# Antibody substitutions against a Facklamia protein

The target is a putative Se/S carrier protein-like domain-containing protein from Facklamia.

Target sequence: MSQKQYVYATFNNTLDAMAAEKLFKEQDIPGRLVIIPRELSAGCGMAWRSQPDQKQRLVQVAQDHDLDLKQVAII

Starting antibody Fv, with heavy (H:) and light (L:) chains each numbered sequentially: VH: QVQLVQSGAEVKKPGASVKVSCKVSGYTFRRYVVHWVRQAPGKGLEWMGGFNVRKGTAIYAQKFQGRVTMTEDTSTDTAYMELSSLRSEDTAVYYCATSRAVVPLDTTLDPWGQGTLVTVSS VL: QSVVTQPPSVSAAPGQKVTISCSGSSSISSTYDYSWYQQLPGTAPKLLIYDNNERPSGIPDRFSGSKSGTSATLGITGLQTGDEADYYCGTAEDDSSPWVFGGGTKLTVL

Folding the sequences together gives this model.
């Protein structure tokens, strides 16, 4: 049976993570900043964790607001 | 909706350079990456590099570093790939393709240009 | 020295099913997504599958994709003679990495 999954958006640096937290909260994207899962690597030790069905929305909102993401992955 | 139209076929001598163009239309905003991929006759696809239109920066495959330059003209939405010091093994079809973001954020190439045959012969 | 490995050829009769594998080396993160491309003879590649298992508009559901770890699989059911083509997978190589393609698989429909 499948285990509980989350989508994670990762960042190149802390400034991008802080900007993302502000933006995603403003856009009412469910989730919060968490410590980056071990399976992912990034320049920043924080990631935005959300529900898997938000994957495309995270990418689209970031693109629309010129916010740099490093990766968006479901694990 | 998004379309990529490439320049026509080229015949070059060894040691020359070639510059292939790719006109991109149909994006509402300049937030995409133009990738260049080549395919030698009877061979597979080989990624050469990508130009991030939003940032105005390029990343090149290590094999082509030092020989390839990727640029974009904002007034015409036309990307360019220039390959120098041509050899016979550079004979290939050269494709442009777009993604909506940099790798690994977006690992999708869609759409593709029609391809440009570059023949390098003495 | 392919970072991503595909079988060079597969074949099956019309109406049958095939799978095409795409095996990433240790330099491929298990968190990277795969895409698949169909190249009909004499044409540019066309996107077939993205995000491991998603179909773009216009791709019939007899094409499917999956991923397990660093390995991806393209499935094609109800084979038609028009499916005879080369198939490529693509993904990222590492954190800062450029794009990589598999070596391609020639599908023959007999």
């Amino acid at each position: 049976m499948s285990q509980k999954q989350y989508v994670y958006a990762t960042f190149n640096n802390t400034l991008d993570a802080m900007a993302a937290e502000k933006l995603f909260k403003e856009q009412d994207i469910p989730g919060r900043l968490v410590i980056i899962p071990r399976e992912l690597s990034a320049g920043c030790g924080m990631a935005w964790r959300s529900q898997p069905d938000q994957k495309q929305r995270l990418v689209q909102v970031a693109q629309d607001h010129d916010l740099d993401l490093k990766q968006v992955a479901i694990i | 909706q998004v379309q990529l139209v490439q320049s026509g076929a080229e015949v070059k001598k060894p040691g020359a350079s070639v510059k292939v163009s790719c006109k991109v239309s149909g994006y509402t905003f300049r937030r995409y990456v133009v990738h260049w991929v080549r395919q030698a006759p009877g061979k597979g696809l080989e990624w050469m590099g990508g130009f991030n239109v939003r940032k105005g920066t390029a990343i090149y495959a290590q094999k082509f570093q030092g020989r390839v330059t990727m640029t974009e003209d904002t007034s015409t939405d036309t990307a360019y790939m220039e390959l120098s010091s041509l050899r016979s093994e550079d004979t290939a079809v050269y494709y442009c393709a777009t993604s909506r973001a940099v790798v690994p954020l977006d690992t999708t190439l869609d759409p593709w240009g029609q391809g440009t045959l570059v023949t390098v012969s003495s | 020295q392919s970072v991503v490995t595909q079988p060079p050829s597969v074949s099956a009769a019309p109406g049958q099913k095939v799978t095409i594998s795409c095996s990433g080396s240790s330099s491929i993160s298990s968190t990277y997504d795969y895409s698949w491309y169909q190249q009909l003879p004499g044409t540019a590649p066309k996107l077939l599958i993205y995000d491991n298992n998603e179909r773009p508009s216009g791709i019939p559901d007899r094409f499917s994709g999956s991923k397990s770890g660093t390995s991806a699989t393209l499935g094609i059911t109800g084979l038609q003679t028009g499916d005879e083509a080369d198939y490529y997978c693509g993904t990222a190589e590492d954190d800062s990495s450029p794009w990589v393609f598999g070596g391609g698989t020639k599908l023959t429909v007999l």

All structures and binding changes here are computed predictions, not measurements.

## 1. H:L105V and L:T31Y

How does this design fare against the starting antibody?

Result: It is predicted to fare worse. Originally, H:L105 in CDR-H3 rests against target L69, Q71 and V72, while L:T31 in CDR-L1 touches target E39 and L40 and hydrogen-bonds to Q71. Valine shortens one side chain and tyrosine greatly enlarges the other. Either could spoil the fit, but no reliable pose emerges to check.

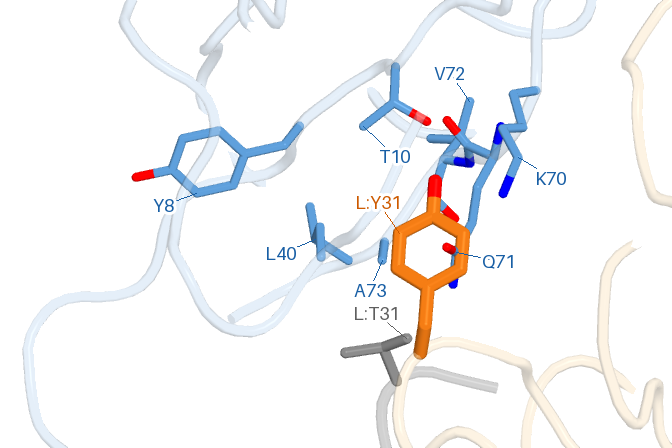
L:T31Y laid onto the earlier pose near target L40, Q71 and V72, with the old side chain gray, the new one orange and target residues blue. Only one of the repeated predictions is pictured each time, with dashes for its possible hydrogen bonds; some don't hold up in repeat predictions, and the text doesn't count them.

## 2. H:R100Q and L:T31A

Is this pair predicted to strengthen or weaken binding?

Result: It is predicted to weaken it. H:R100 in CDR-H3 starts with a backbone hydrogen bond to target Q63, which glutamine could in principle keep. Alanine at L:31 lacks threonine's hydroxyl for bonding to target Q71. That loss may matter, though the new placement is too uncertain to say.

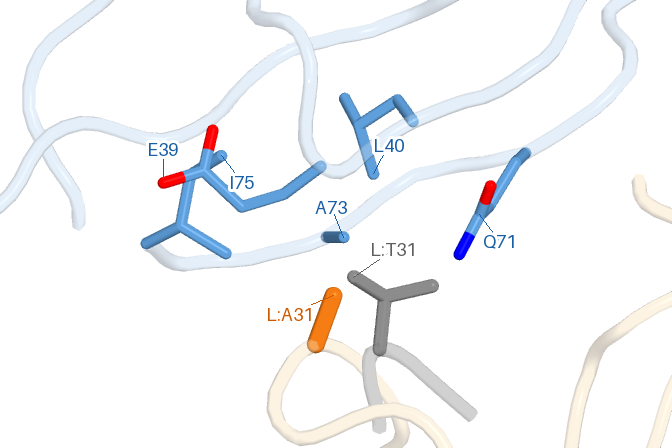
L:T31A with target E39, L40 and Q71.

## 3. H:R54D and H:R100G

If the starting antibody acquires these substitutions, which way does binding move?

Result: Downward, the prediction says. H:R54 in CDR-H2 forms a salt bridge with target D68, so aspartate would set like charges together. Glycine may also loosen the backbone that bonds to target Q63. Both explanations are inferences, since the design finds no convincing pose.

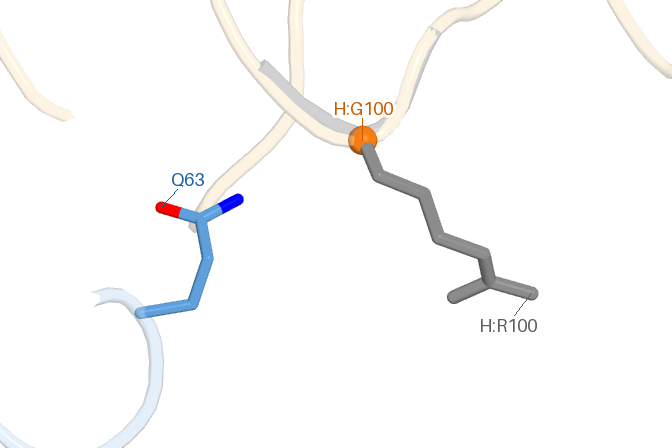
H:R100G laid onto the earlier pose beside target Q63.

## 4. H:R54Y and L:T31L

Does this design at least match the starting antibody?

Result: No, its predicted binding falls short. Tyrosine cannot supply the positive charge that pairs with target D68, and leucine has no hydroxyl to offer target Q71. Trading polar contacts for hydrophobic bulk seems unhelpful, although the modelled complex is unreliable.

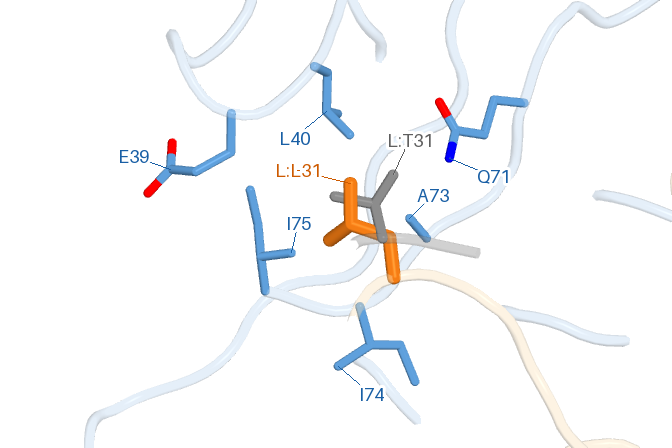
L:T31L with target E39, L40 and Q71.

## 5. L:Y32E and L:D33Q

How do these CDR-L1 substitutions compare with the start?

Result: They fare worse in the prediction. L:Y32 lies against target Q71, and L:D33 makes a salt bridge with target K55. The pair replaces a broad ring with an acid and neutralizes the lysine's partner. With no dependable pose, the two effects cannot be separated.

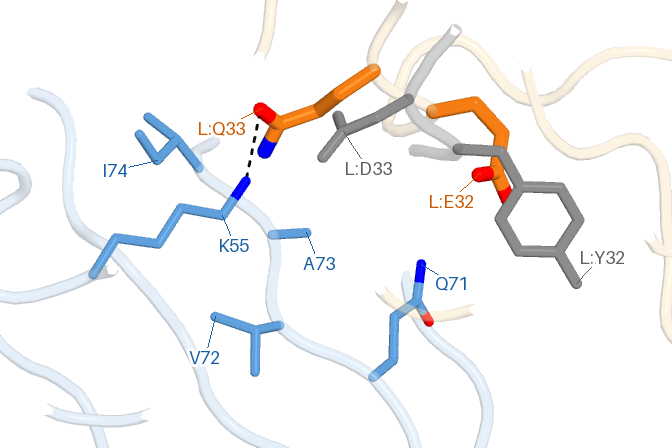
L:Y32E and L:D33Q with target K55, Q71 and V72.

## 6. H:R100D and L:S29T

Should we expect stronger or weaker binding from this design?

Result: Weaker binding is expected. L:S29 has no consistent target contact, while H:R100 bonds to target Q63. Aspartate brings negative charge toward a region holding target D64, D66 and D68. All the replacements for this arginine remove positive charge, a possible common cause, but none is tested alone and the pose is again unresolved.

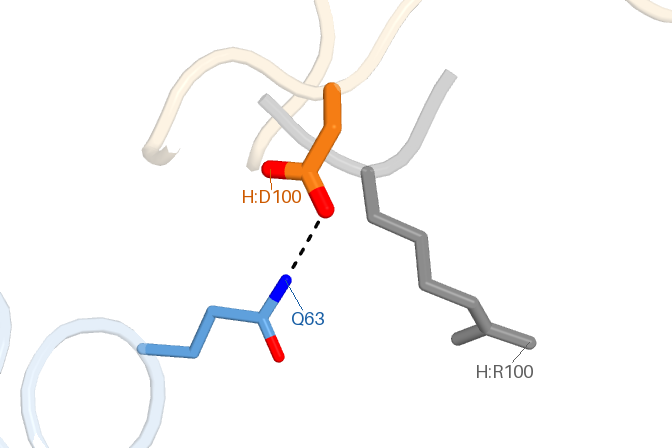
H:R100D beside target Q63.

## 7. L:T31K and L:D51E

Suppose the starting antibody takes on this pair: where does binding go?

Result: Most likely down, according to the prediction. L:D51 in CDR-L2 forms a salt bridge with target K55, and glutamate keeps the charge but lengthens the reach. Lysine at L:31 might seem suited to target E39, yet it sacrifices threonine's compact shape and hydroxyl. No trustworthy pose appears, and the starting antibody remains the best design so far.

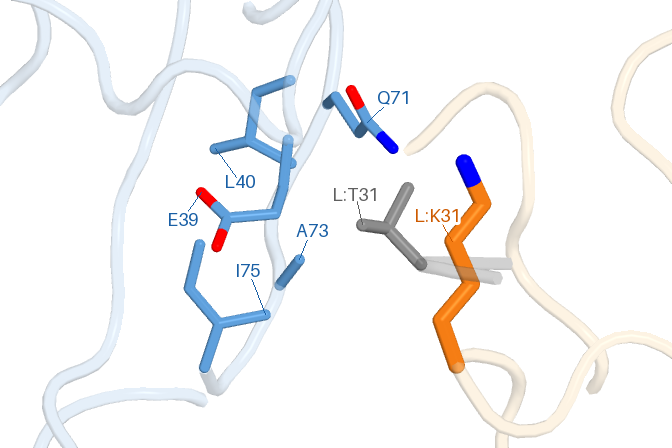
L:T31K with target E39, L40 and Q71.

## 8. H:F29S and H:P104L

Is this design at least as good as the start?

Result: Yes, it is predicted to surpass it, and both substitutions carry forward. H:29 in CDR-H1 makes no lasting target contact before or after. In CDR-H3, H:P104 touched target Q71, whereas leucine packs against K70 and forms backbone-to-backbone hydrogen bonds with L69 and K70. Proline lacks a backbone NH and restricts the loop, so replacing it plausibly lets CDR-H3 pair with the target's strand edge. H:F29S may contribute indirectly.

Nearby contacts shift too. H:V102 gains target A62, H:R31 gains D66, H:R100 trades its hydrogen bond to Q63 for packing, and H:L105 leaves L69.

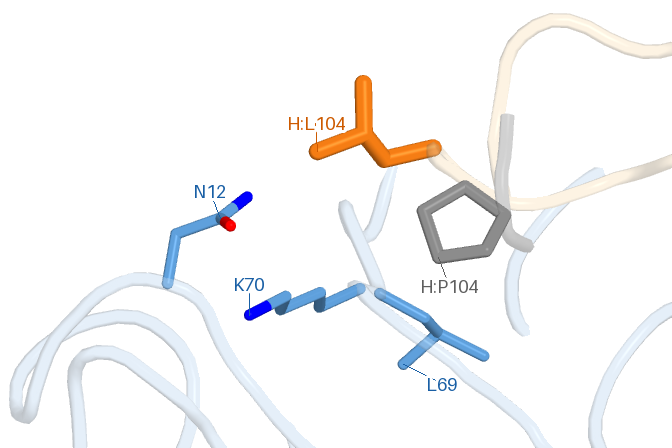
H:P104L with target L69 and K70, the old binder laid onto the new pose.

## 9. L:Y32L and L:D95P

How does this pair fare against the best design so far?

Result: About equally in the prediction, and it is not kept. Leucine only grazes target Q71, where tyrosine packed. Proline removes the salt bridge from L:D95 in CDR-L3 to target K70, and H:R100 stops touching Q63. These contacts appear dispensable here; the losses do not explain why the outcome holds steady.

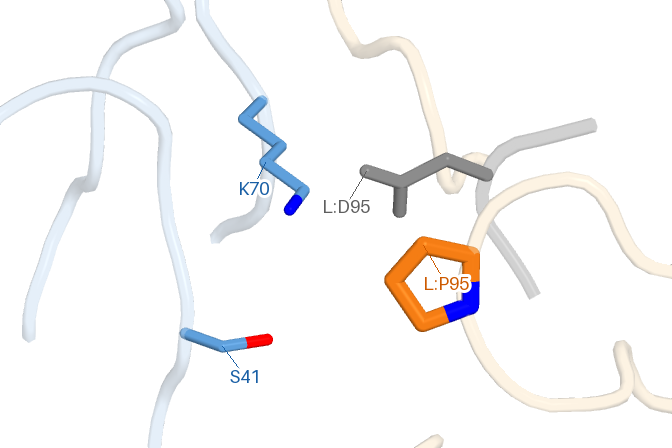
L:D95P with target S41 and K70.

## 10. H:L105N and L:Y32A

Is binding predicted to strengthen or weaken with these substitutions?

Result: It is predicted to weaken. Asparagine keeps H:L105's backbone hydrogen bond with target K70 but loses its packing against K70 and Q71. Alanine at L:32 no longer reaches Q71 steadily, and both H:R31's hydrogen bond and H:R100's packing with target Q63 disappear. Removing cover from Q71 through both chains at once is a likely cost.

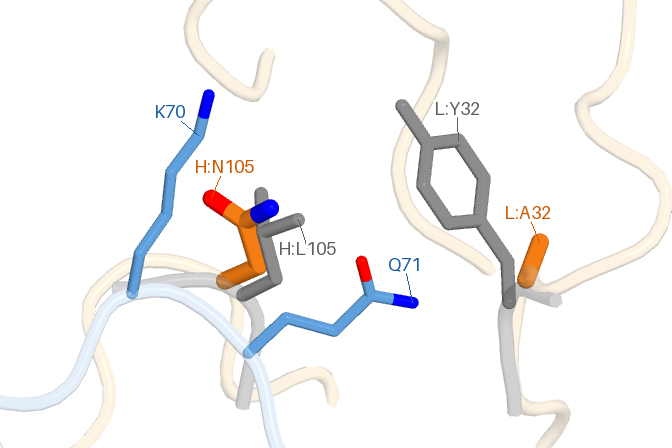
H:L105N and L:Y32A with target K70 and Q71.

## 11. L:Y32F and L:W99A

If the best design so far acquires this pair, which way does binding move?

Result: Upward in the prediction, so both substitutions stay. Phenylalanine keeps the ring against target Q71, suggesting that tyrosine's hydroxyl is unnecessary. L:99 in CDR-L3 has no regular target contact as either residue, though removing tryptophan could let neighboring loops settle differently. H:V103 gains target V72, while H:L104's backbone bond to K70 and L:D51's salt bridge to K55 vanish. This mixed exchange does not clearly explain the gain.

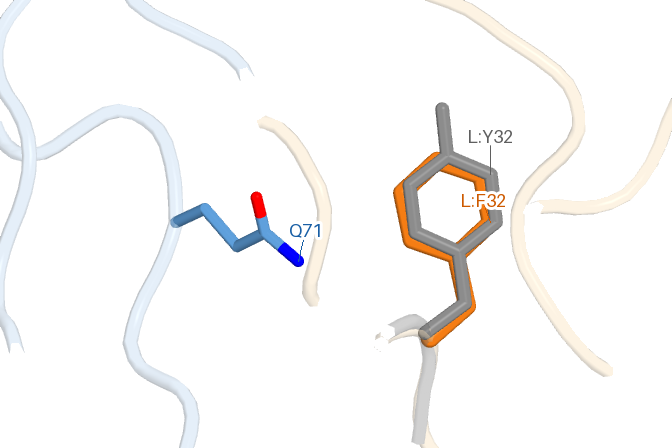
L:Y32F beside target Q71.

## 12. H:L104F and L:E93Q

Does this design clear the bar set by the best design so far?

Result: Yes, its predicted binding is better, and both substitutions are kept. Like leucine, H:F104 packs against target K70 and bonds to the backbone of L69. Its ring may cover the lysine's hydrocarbon stem more fully. L:E93Q removes a charge in CDR-L3, with no persistent target contact either way. The unchanged contacts leave the credit undecided.

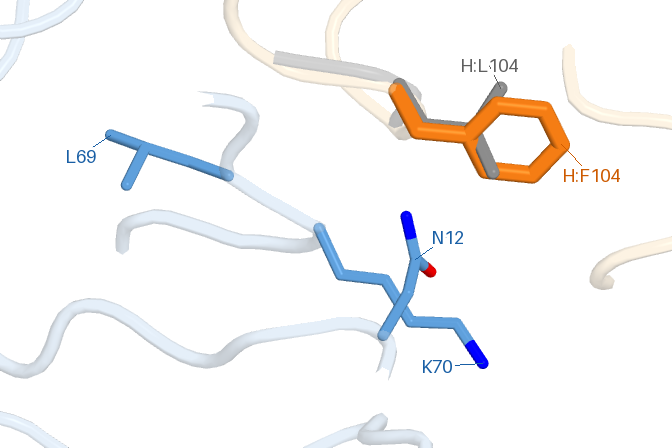
H:L104F with target N12, L69 and K70.

## 13. H:L105W and L:F32Y

How does this design compare with the best so far?

Result: It is predicted to fare far worse. Tryptophan still packs against target K70 and Q71 but loses leucine's backbone bond to K70. The restored tyrosine scarcely meets Q71, H:V103 loses Q71, and L:E54 in CDR-L2 loses its hydrogen bond to target Q56. Tyrosine served in earlier designs, so crowding by tryptophan is a reasonable suspect, though its effect is not isolated.

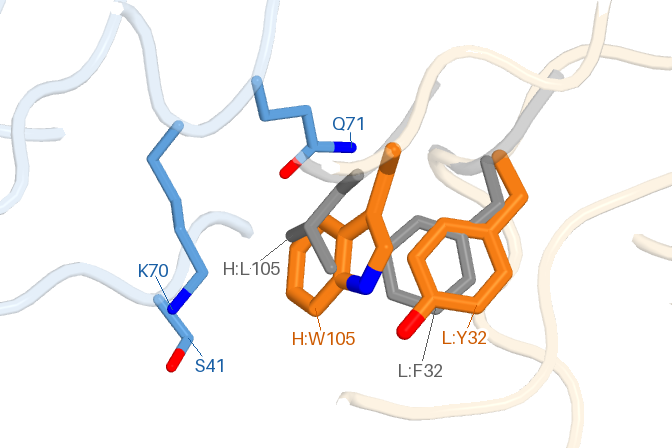
H:L105W and L:F32Y with target S41, K70 and Q71.

## 14. H:V103I and L:D33N

Do these substitutions strengthen or weaken predicted binding?

Result: Neither; it stays about the same, and the pair is not adopted. Isoleucine preserves valine's contacts with target V59, L69, Q71 and V72, suggesting that this largely hydrophobic patch accepts another methyl group. Asparagine gives up the salt bridge to target K55 and just brushes V72. H:L105's contact with Q71 and L:E54's bond to Q56 also go, with little net effect.

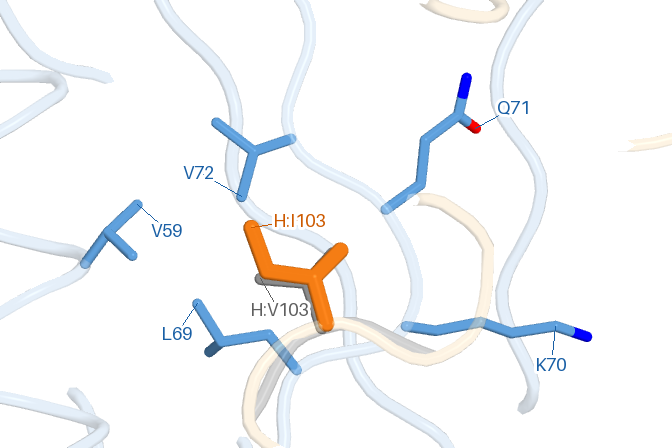
H:V103I with target V59, L69, Q71 and V72.

## 15. H:V102I and L:F32I

Were the best design so far to gain this pair, where would binding head?

Result: Sharply downward, by the prediction. H:I102 retains valine's packing on target A62 and Q63 and its backbone bond with L69, and adds contacts with D66, L67 and D68. L:I32 hardly reaches Q71, and L:E54's bond to Q56 is lost. Those losses have parallels in designs 9 and 14, which held level, so isoleucine crowding the target's acidic loop may contribute. More contacts need not mean a better fit.

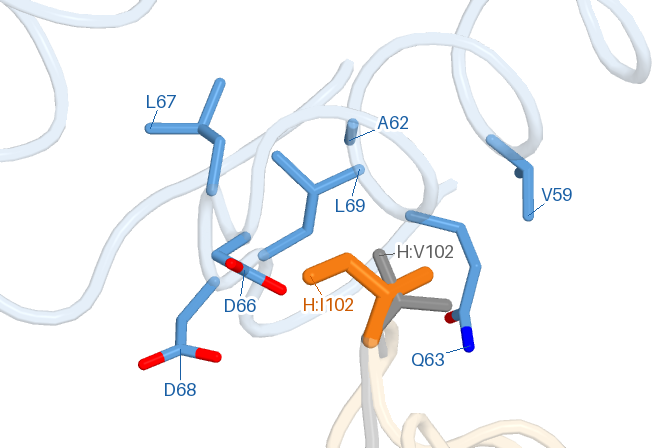
H:V102I with target A62, Q63, D66, L67, D68 and L69.

## The best design

Design 12 is the overall best, carrying H:F29S, H:P104F, L:Y32F, L:E93Q and L:W99A. Its predicted binding is far better than the starting antibody's, with moderate confidence in the interface.

Final sequence: VH: QVQLVQSGAEVKKPGASVKVSCKVSGYTSRRYVVHWVRQAPGKGLEWMGGFNVRKGTAIYAQKFQGRVTMTEDTSTDTAYMELSSLRSEDTAVYYCATSRAVVFLDTTLDPWGQGTLVTVSS VL: QSVVTQPPSVSAAPGQKVTISCSGSSSISSTFDYSWYQQLPGTAPKLLIYDNNERPSGIPDRFSGSKSGTSATLGITGLQTGDEADYYCGTAQDDSSPAVFGGGTKLTVL

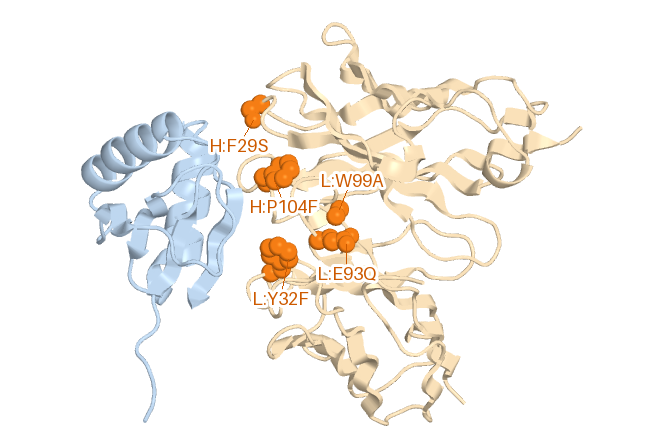
The final complex, with the target pale blue, the binder pale orange and side chains that differ from the start as orange spheres.

## What this target wants

The predictions favor a CDR-H3 that pairs its backbone with target L69 and K70 and packs hydrophobic side chains around them. That means valine at H:102, valine or isoleucine at H:103, phenylalanine or leucine at H:104, and leucine at H:105.

Around this core, they favor a small hydroxyl-bearing threonine at L:31 and a phenylalanine ring at L:32, both against target Q71. Positive H:R31, H:R54 and H:K55 complement target D66 and D68, while H:R100 rests on Q63. The acidic L:D33, L:E54 and L:D95 meet target K55, Q56 and K70 respectively, but appear more negotiable.

The predictions argue against proline at H:104, smaller or much bulkier residues at H:105, enlarging H:102, replacing L:T31, and removing positive charge from H:54 or H:100. Because every design changes a pair of residues, each single-position preference remains an inference.